The target is a DUF2147 domain-containing protein from the bacterium Dyadobacter, a member of a family named for its unknown function; the sequence used may be only one domain of it. The binder is a nanobody, numbered here sequentially along the chain. All structures and outcomes below were computed; no affinity was measured.

Target sequence: MSFMSAESQIIVADKIVGEWINEEKDTRIEIYKSGEEYFGRLLWAEDLFEADGKTSRKDIHNSNEKLRGRNLLHVNLLNNFVFSEDIWDNGKMYDPKSGKTYSCLIKLRKEKMEVRSYVGIPLLGRSTYWDRVP

Starting nanobody: QVQLQESGGGLVQPGGSLRLSCAASGRIPSSNTMSWFRQAPGKEREFVAVANWDTGEIFYADSVQGRFTVSRDDAKNTVYLQMNSLKPEDTAVYYCAILLFRGWIPLGMYWGQGTQVTVSA

Structure prediction before any mutation:
């Protein structure tokens, strides 16, 4: 069988679903699917909580003033990825520290998830590699 | 901090060659993207070439494809732009640039001072 069915494409596309931790081990995210798109929400970060260790920091730099009061815990950092031909493309990465959004694509490299953040064209970017959390 | 200094510009006749250099000082990460841009008088700065050292990918603007080559000397913290078969429309100030990151977050594009290339008979 040399053809890949629609169901096989869904199985391949869903391989990034789950929990991931970055190389620096200071950020954990959960990739999930909603409709035909994939998203990544913040599960934990080294500086996620206020000094009390319990209160999530807020999204205070968001360009939308109405969103500035929301918790960073569970905020989507990765948004709107669409799988096509081994690439999760068209995605955006949100940086709460600056309030800015950057273009992003994802590839799966054996056991690691490659997340490439870029400005303008993909080659003006940098890849980071994330490990799956069992 | 990264500082970038271009050199190697000058006046050359059409069909000639020049090699531009971009020397970087400060921390020289092998995984950064290094790019070349140019700006002709009265025009916006335009992309010329980019090299991504962590993936090995190199890409050139269509107008320079096959004539320009990007290379790197890690020992000297220097990136080169070899320009062959130069044309009058290549006349511009050439800039090198580095896009710096902290983890997956872009911190900004850092530019050199530029070096003038003039292609004239």
């Amino acid at each position: 069988m040399s053809f890949m069915s629609a169901e096989s494409q869904i199985i391949v596309a869903d391989k990034i679903v789950g929990e991931w931790i970055n190389e620096e081990k200071d950020t954990r995210i959960e990739i999930y699917k909603s409709g035909e798109e994939y998203f990544g929400r913040l599960l934990w970060a080294e500086d996620l909580f206020e000094a009390d260790g319990k209160t999530s920091r807020k999204d205070i730099h968001n360009s939308n003033e109405k969103l500035r009061g929301r918790n960073l815990l569970h905020v989507n950092l990765l948004n709107n990825f669409v799988f096509s031909e081994d690439i999760w493309d068209n995605g955006k990465m949100y940086d709460p520290k600056s309030g800015k959004t950057y273009s992003c694509l994802i590839k799966l490299r054996k056991e690691k998830m490659e997340v490439r953040s870029y400005v303008g064209i993909p080659l003006l970017g940098r890849s980071t590699y994330w490990d799956r959390v069992p | 901090q990264v500082q970038l200094q271009e050199s190697g510009g000058g006046l050359v006749q059409p069909g000639g060659s020049l090699r531009l250099s971009c020397a970087a000082s400060g921390r020289i990460p092998s995984s950064n993207t290094m790019s070349w841009f140019r700006q002709a008088p009265g025009k916006e700065r335009e992309f010329v070439a980019v090299a991504n050292w962590d993936t090995g990918e190199i890409f050139y603007a269509d107008s320079v494809q096959g004539r320009f080559t990007v290379s790197r000397d890690d020992a000297k913290n220097t990136v080169y732009l070899q320009m062959n078969s130069l044309k009058p429309e290549d006349t511009a100030v050439y800039y090198c640039a580095i896009l710096l990151f902290r983890g997956w977050i872009p911190l900004g594009m850092y530019w050199g001072q530029g070096t003038q290339v003039t292609v004239s008979a």

The site on the target combined a greasy strand surface (Leu77, Leu78, Met93, Val115, Thr128, Trp130), a short helical stretch (Leu123, Leu124), and a polar, charged rim that included Asp95, Lys97 and Arg126. In the starting design, the third binding loop (CDR3) did most of the work. Its Trp104 packed across the strand surface, while its backbone hydrogen-bonded to Ser117. Phe101, Ile105 and Pro106 lay alongside. Thr33, Val50 and Met109 leaned on the leucines of the helix.

## Trial 1: positions 58 and 99

The first mutant paired two swaps, isoleucine 58 to threonine in CDR2 and leucine 99 to glycine in CDR3. Computed binding stayed about level, so the starting design remained the running best. Residue 58 only grazed the target's Leu123 before and after. Leu99 had packed on the target's Val119, and glycine, with no side chain, gave that up. Binder residues Ile105 and Pro106 picked up contacts with Tyr102, Ser117 and Tyr118, which may have offset the loss.

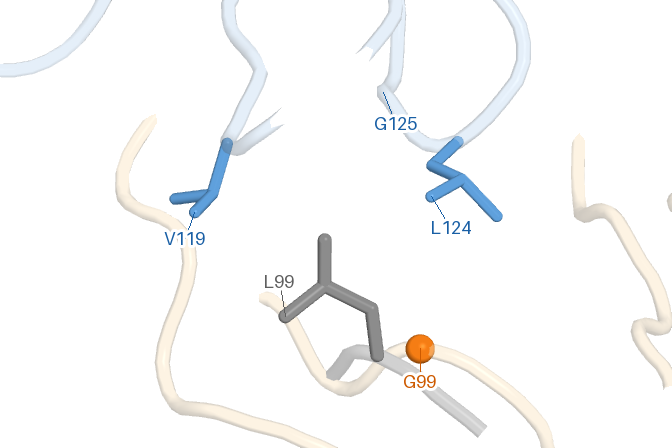
Leucine 99 to glycine, with the old side chain in gray, the new residue in orange and the target's Val119, Leu124 and Gly125 in blue. Each close-up shows one of several predicted models, with close polar atoms joined by dashes; a bond that most other predictions lack is treated as absent in the text.

## Trial 2: positions 54 and 103

Two swaps came together on the starting design: aspartate 54 to asparagine in CDR2 and glycine 103 to leucine in CDR3. Computed binding went down sharply, and the mutant was dropped. Asp54 had no lasting contact to lose. Gly103 sat lightly against the target's Glu24, Arg126 and Thr128, where leucine's added bulk may have been hard to fit. The model could not place the mutant reliably, and the two swaps cannot be separated.

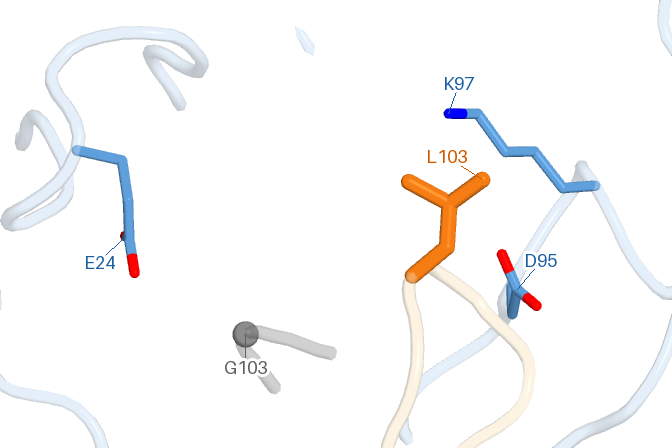
Glycine 103 to leucine, laid onto the earlier design's pose, near the target's Glu24, Asp95 and Lys97.

## Trial 3: position 106

This mutant carried one swap in CDR3, proline 106 to lysine. Computed binding fell a long way, and the starting design stayed the running best. Pro106 had packed against the target's Tyr102. Lysine exchanges a compact, nonpolar residue for a long, charged one, probably a poor match for that aromatic face. No dependable placement emerged for the mutant, so its new contacts are unknown.

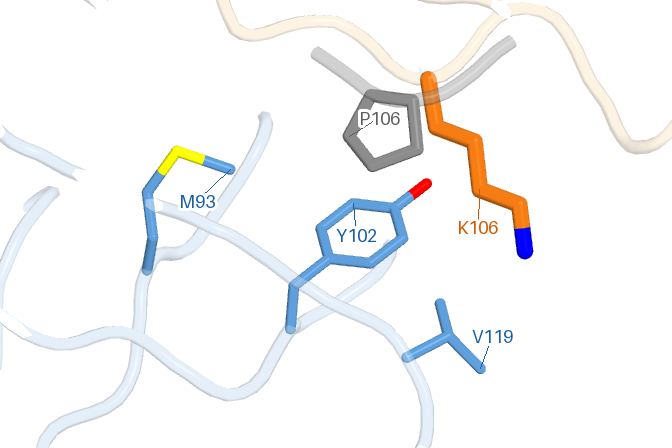
Proline 106 to lysine, near the target's Met93, Tyr102 and Val119.

## Trial 4: position 54

Here the swap was aspartate 54 to glutamate in CDR2, which keeps the negative charge on a longer side chain. Computed binding went up, and this mutant became the running best. Asp54 had made no steady contact; Glu54 just reached the target's Tyr129. Elsewhere, the backbone of Pro106 gained a hydrogen bond to Tyr102, and its ring packed on Ser117. The extra reach may have helped, but so faint a contact explains little by itself.

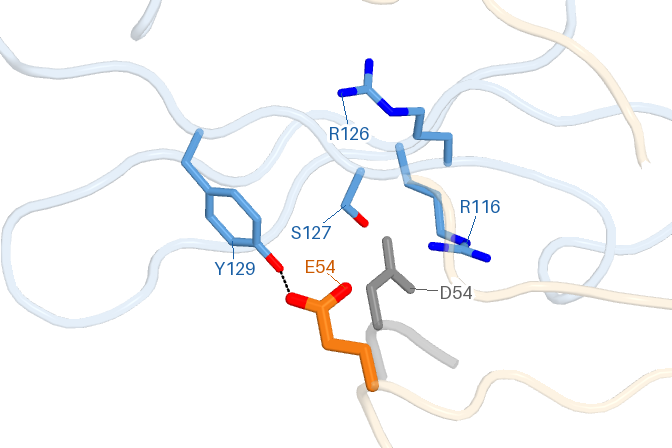
Aspartate 54 to glutamate, near the target's Arg116, Arg126, Ser127 and Tyr129.

## Trial 5: position 102

Arginine 102 to asparagine, in CDR3, was tried on the Glu54 design. Computed binding went down, and the swap was not kept. Arg102 had formed a salt bridge with the target's Asp95, despite sitting close to the like-charged Lys97. Asparagine held no steady contact. The likely cost was the lost charge pairing. Phe59 also let go of Ile121, and the backbone of Gly103 lost its hydrogen bond to Arg126.

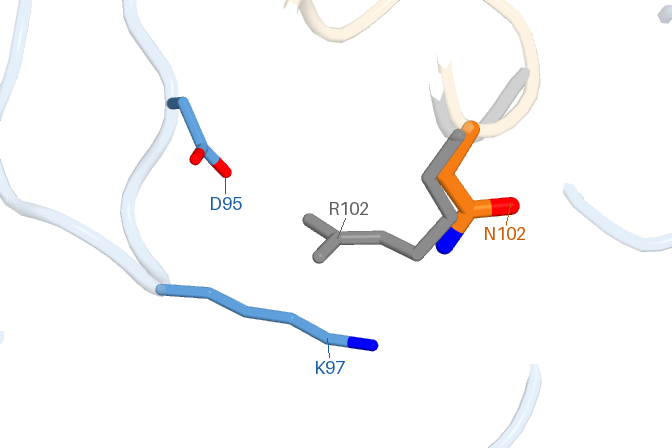
Arginine 102 to asparagine, near the target's Asp95 and Lys97.

## Trial 6: positions 32 and 105

This mutant joined asparagine 32 to phenylalanine, in CDR1, with isoleucine 105 to alanine, in CDR3. Computed binding rose, and both swaps were carried forward in the new running best. Residue 32 had no steady target contact either way. Ile105 had packed on Met93 and Asp95; the smaller alanine kept only Asp95. Around them, Ser31 gained a hydrogen bond to Arg126, Phe47 packed on Leu123 and Arg102 packed on Lys97, while Val50, Phe59 and Pro106 each lost a contact. The contacts do not show which swap helped.

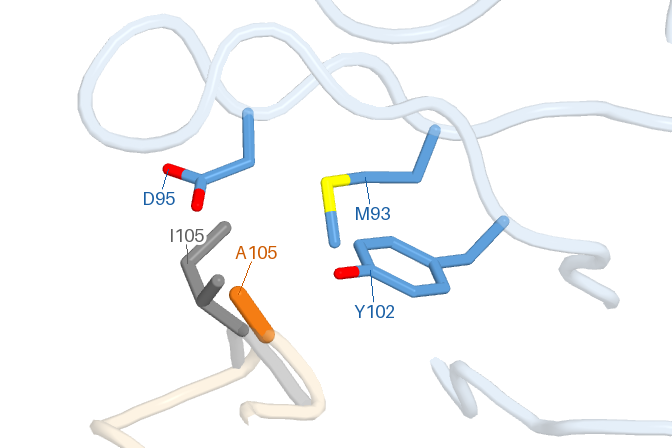
Isoleucine 105 to alanine, near the target's Met93, Asp95 and Tyr102.

## Trial 7: position 50

The single swap was valine 50 to proline, in CDR2. Computed binding declined, leaving the running best unchanged. Val50 had touched both target leucines, 123 and 124, lightly; proline kept only a light touch on Leu123. Both residues are nonpolar, and so small a change in contact does not really account for the result.

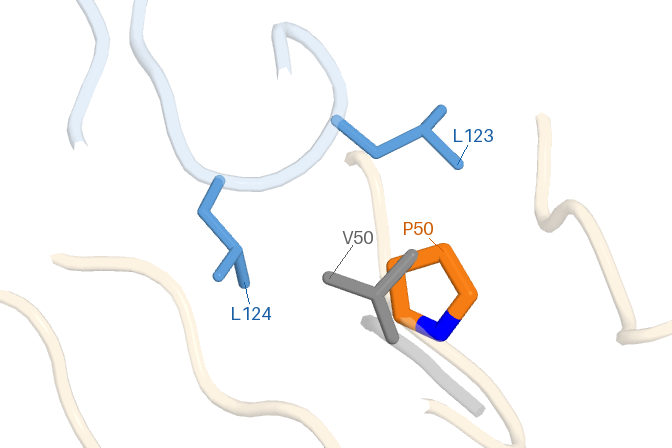
Valine 50 to proline, near the target's Leu123 and Leu124.

## Trial 8: positions 54 and 103

Glutamate 54 to methionine, in CDR2, was combined with glycine 103 to tyrosine, in CDR3. Computed binding dropped steeply, and neither swap was kept. In the running best, Glu54 lay near the target's Arg126, and the backbone of Gly103 hydrogen-bonded to that same arginine. The mutant removed a negative charge beside a positive one and added a bulky ring, and either could have hurt. The pair could not be placed with confidence, so the blame stays shared.

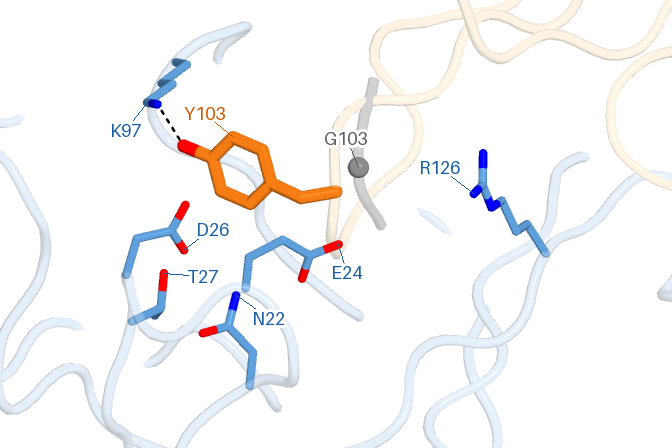
Glycine 103 to tyrosine, near the target's Asn22, Glu24, Asp26, Thr27, Lys97 and Arg126.

## Trial 9: position 102

Arginine 102 was changed again, this time to glycine. Computed binding went down by a large margin, and arginine stayed. It had been paired with Asp95 while also packing along Lys97. Glycine has neither charge nor side chain, so it could supply neither contact, which probably explains much of the loss. The mutant's pose was too uncertain to read.

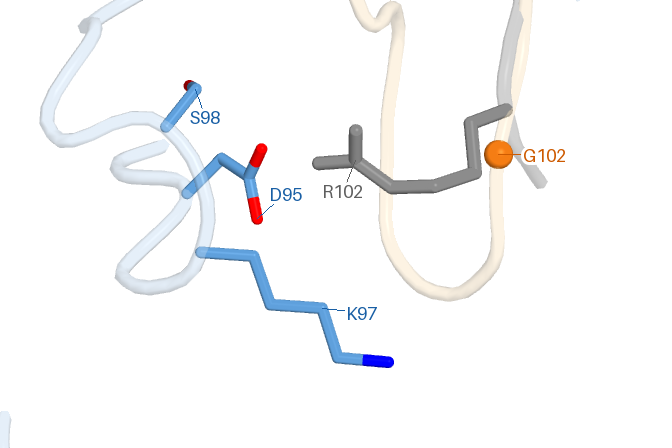
Arginine 102 to glycine, near the target's Asp95, Lys97 and Ser98.

## Trial 10: position 57

Next came glutamate 57 to tyrosine, in CDR2. Computed binding went down, and the running best stood. Glu57 had formed a salt bridge with the target's Arg116. Tyrosine, which is uncharged, made no steady contact in its place. Losing the opposite charge is the simplest explanation.

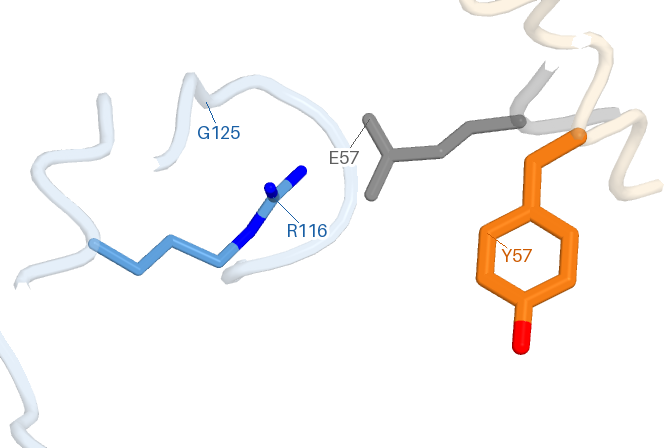
Glutamate 57 to tyrosine, near the target's Arg116 and Gly125.

## Trial 11: positions 31 and 99

Serine 31 to threonine, in CDR1, was paired with leucine 99 to phenylalanine, in CDR3. Computed binding fell heavily, and the mutant was set aside. Ser31 had hydrogen-bonded to Arg126, and Leu99 had packed on Val119 and Leu124. Phenylalanine is larger than leucine and may have crowded that spot, but the threonine swap cannot be cleared, and the model gave no trustworthy arrangement to inspect.

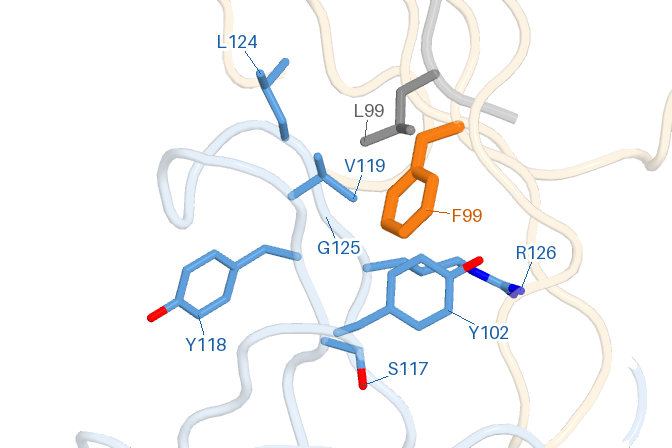
Leucine 99 to phenylalanine, near the target's Tyr102, Ser117, Tyr118, Val119, Leu124, Gly125 and Arg126.

## Trial 12: position 99

The same position was then tested alone, with leucine 99 to valine. Computed binding went up by a wide margin, and valine joined the running best. Val99 kept its packing on Leu124 but gave up Val119, which Met109 now covered. Thr33 packed on Leu124, and its side chain hydrogen-bonded to that residue's backbone. A slightly smaller greasy side chain may have let these neighbors settle closer.

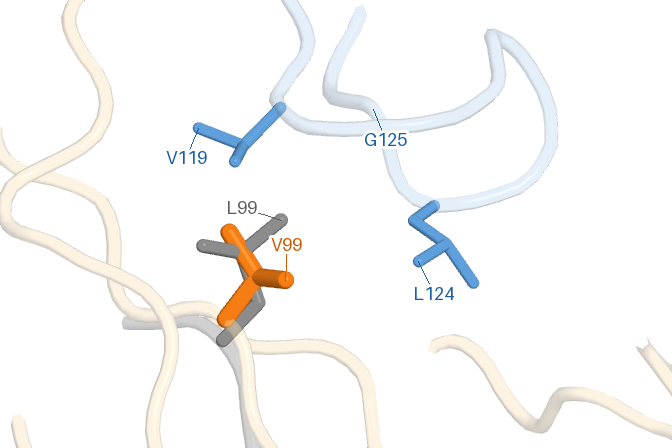
Leucine 99 to valine, near the target's Val119, Leu124 and Gly125.

## Trial 13: position 103

Glycine 103 to tryptophan was made by itself in CDR3. Computed binding slipped below the running best, so glycine was retained. The new ring packed on the target's Asn22, Thr27, Thr128 and Trp130, and the backbone hydrogen bond to Arg126 survived. Yet Thr33 and Val99 both lost their packing on Leu124. The large side chain probably gained its contacts at the expense of that greasy patch.

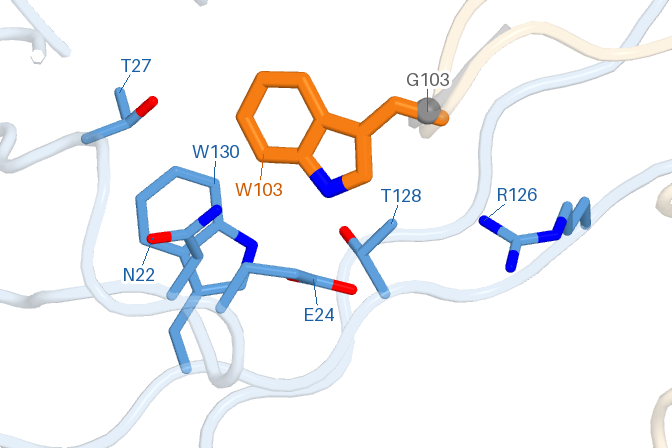
Glycine 103 to tryptophan, near the target's Asn22, Glu24, Thr27, Arg126, Thr128 and Trp130.

## Trial 14: position 35

This mutant changed serine 35 to arginine, at the end of CDR1. Computed binding collapsed, and the serine remained. Ser35 had only brushed the target's Leu124. Arginine brought both length and positive charge to a small space beside a greasy residue, a likely misfit. No reliable pose was found.

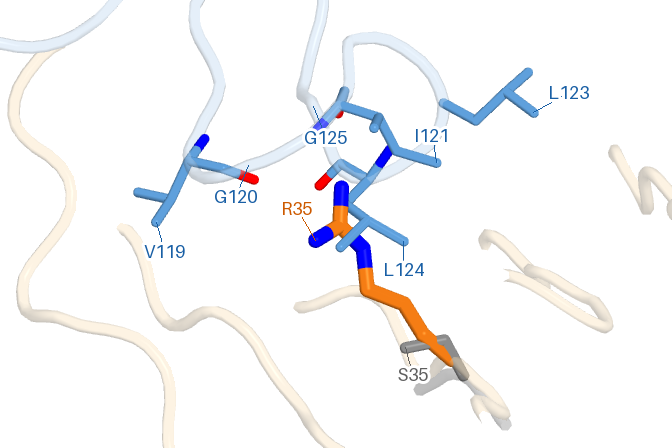
Serine 35 to arginine, laid onto the earlier design's pose, near the target's Val119, Gly120, Ile121, Leu123, Leu124 and Gly125.

## Trial 15: position 104

Tryptophan 104 to tyrosine, in CDR3, exchanged one aromatic residue for a smaller, more polar one. Computed binding went far down, and the running best was unchanged. Trp104 had packed on Leu77, Leu78, Met93, Val115, Thr128 and Trp130, with its backbone hydrogen-bonded to Ser117. Tyrosine kept only Thr128. Glu57 regained its salt bridge with Arg116, but Thr33 lost its hydrogen bond to Leu124. The smaller ring probably could not fill the greasy surface.

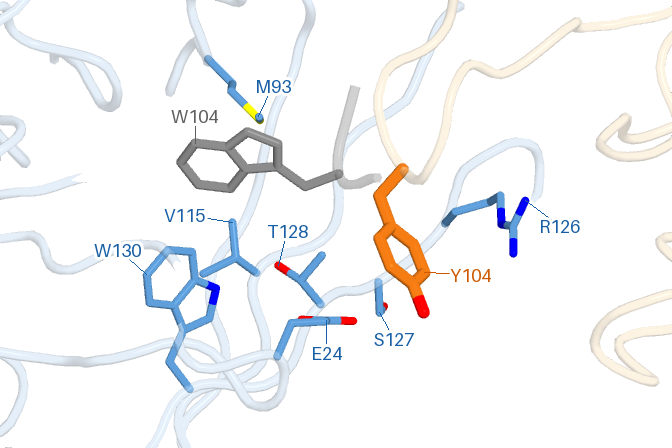
Tryptophan 104 to tyrosine, near the target's Glu24, Met93, Val115, Arg126, Ser127, Thr128 and Trp130.

## The overall best

The overall best was the mutant from trial 12, which carried phenylalanine 32, glutamate 54, valine 99 and alanine 105. Its computed binding was far above that of the starting design, and the model placed it with confidence.

Final nanobody: QVQLQESGGGLVQPGGSLRLSCAASGRIPSSFTMSWFRQAPGKEREFVAVANWETGEIFYADSVQGRFTVSRDDAKNTVYLQMNSLKPEDTAVYYCAIVLFRGWAPLGMYWGQGTQVTVSA

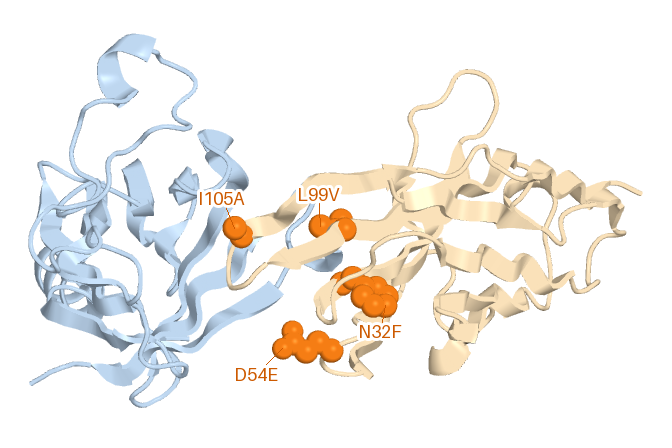
The whole complex, with the target in pale blue, the binder in pale orange and the side chains that differ from the start as orange spheres.

## What this target wants from a binder

The predictions favor a large aromatic anchor at 104: tryptophan covered the strand surface, and even tyrosine fell far short. Position 99 favored a mid-sized greasy residue. Valine did best, glycine was tolerated alongside another swap, and phenylalanine failed in a pair that leaves its own part unclear. Near the same leucines, valine at 50 was preferred to proline, and serine at 35 to arginine.

At the rim, arginine at 102 suited Asp95, since both uncharged replacements lowered computed binding. Glutamate at 54 was favored over aspartate and ended in a salt bridge with Arg126. Glutamate at 57 outdid tyrosine, although its link to Arg116 came and went. Proline at 106 suited Tyr102 better than lysine did.

Glycine looked best at 103. Tryptophan there lowered computed binding on its own, while leucine and tyrosine failed only in pairs. The benefit of phenylalanine 32 with alanine 105 also belongs to the pair until each is tested alone. Above all, the predictions advise against bulk or charge pushed in beside Leu124, and against counting new contacts as gains when they loosen the greasy core.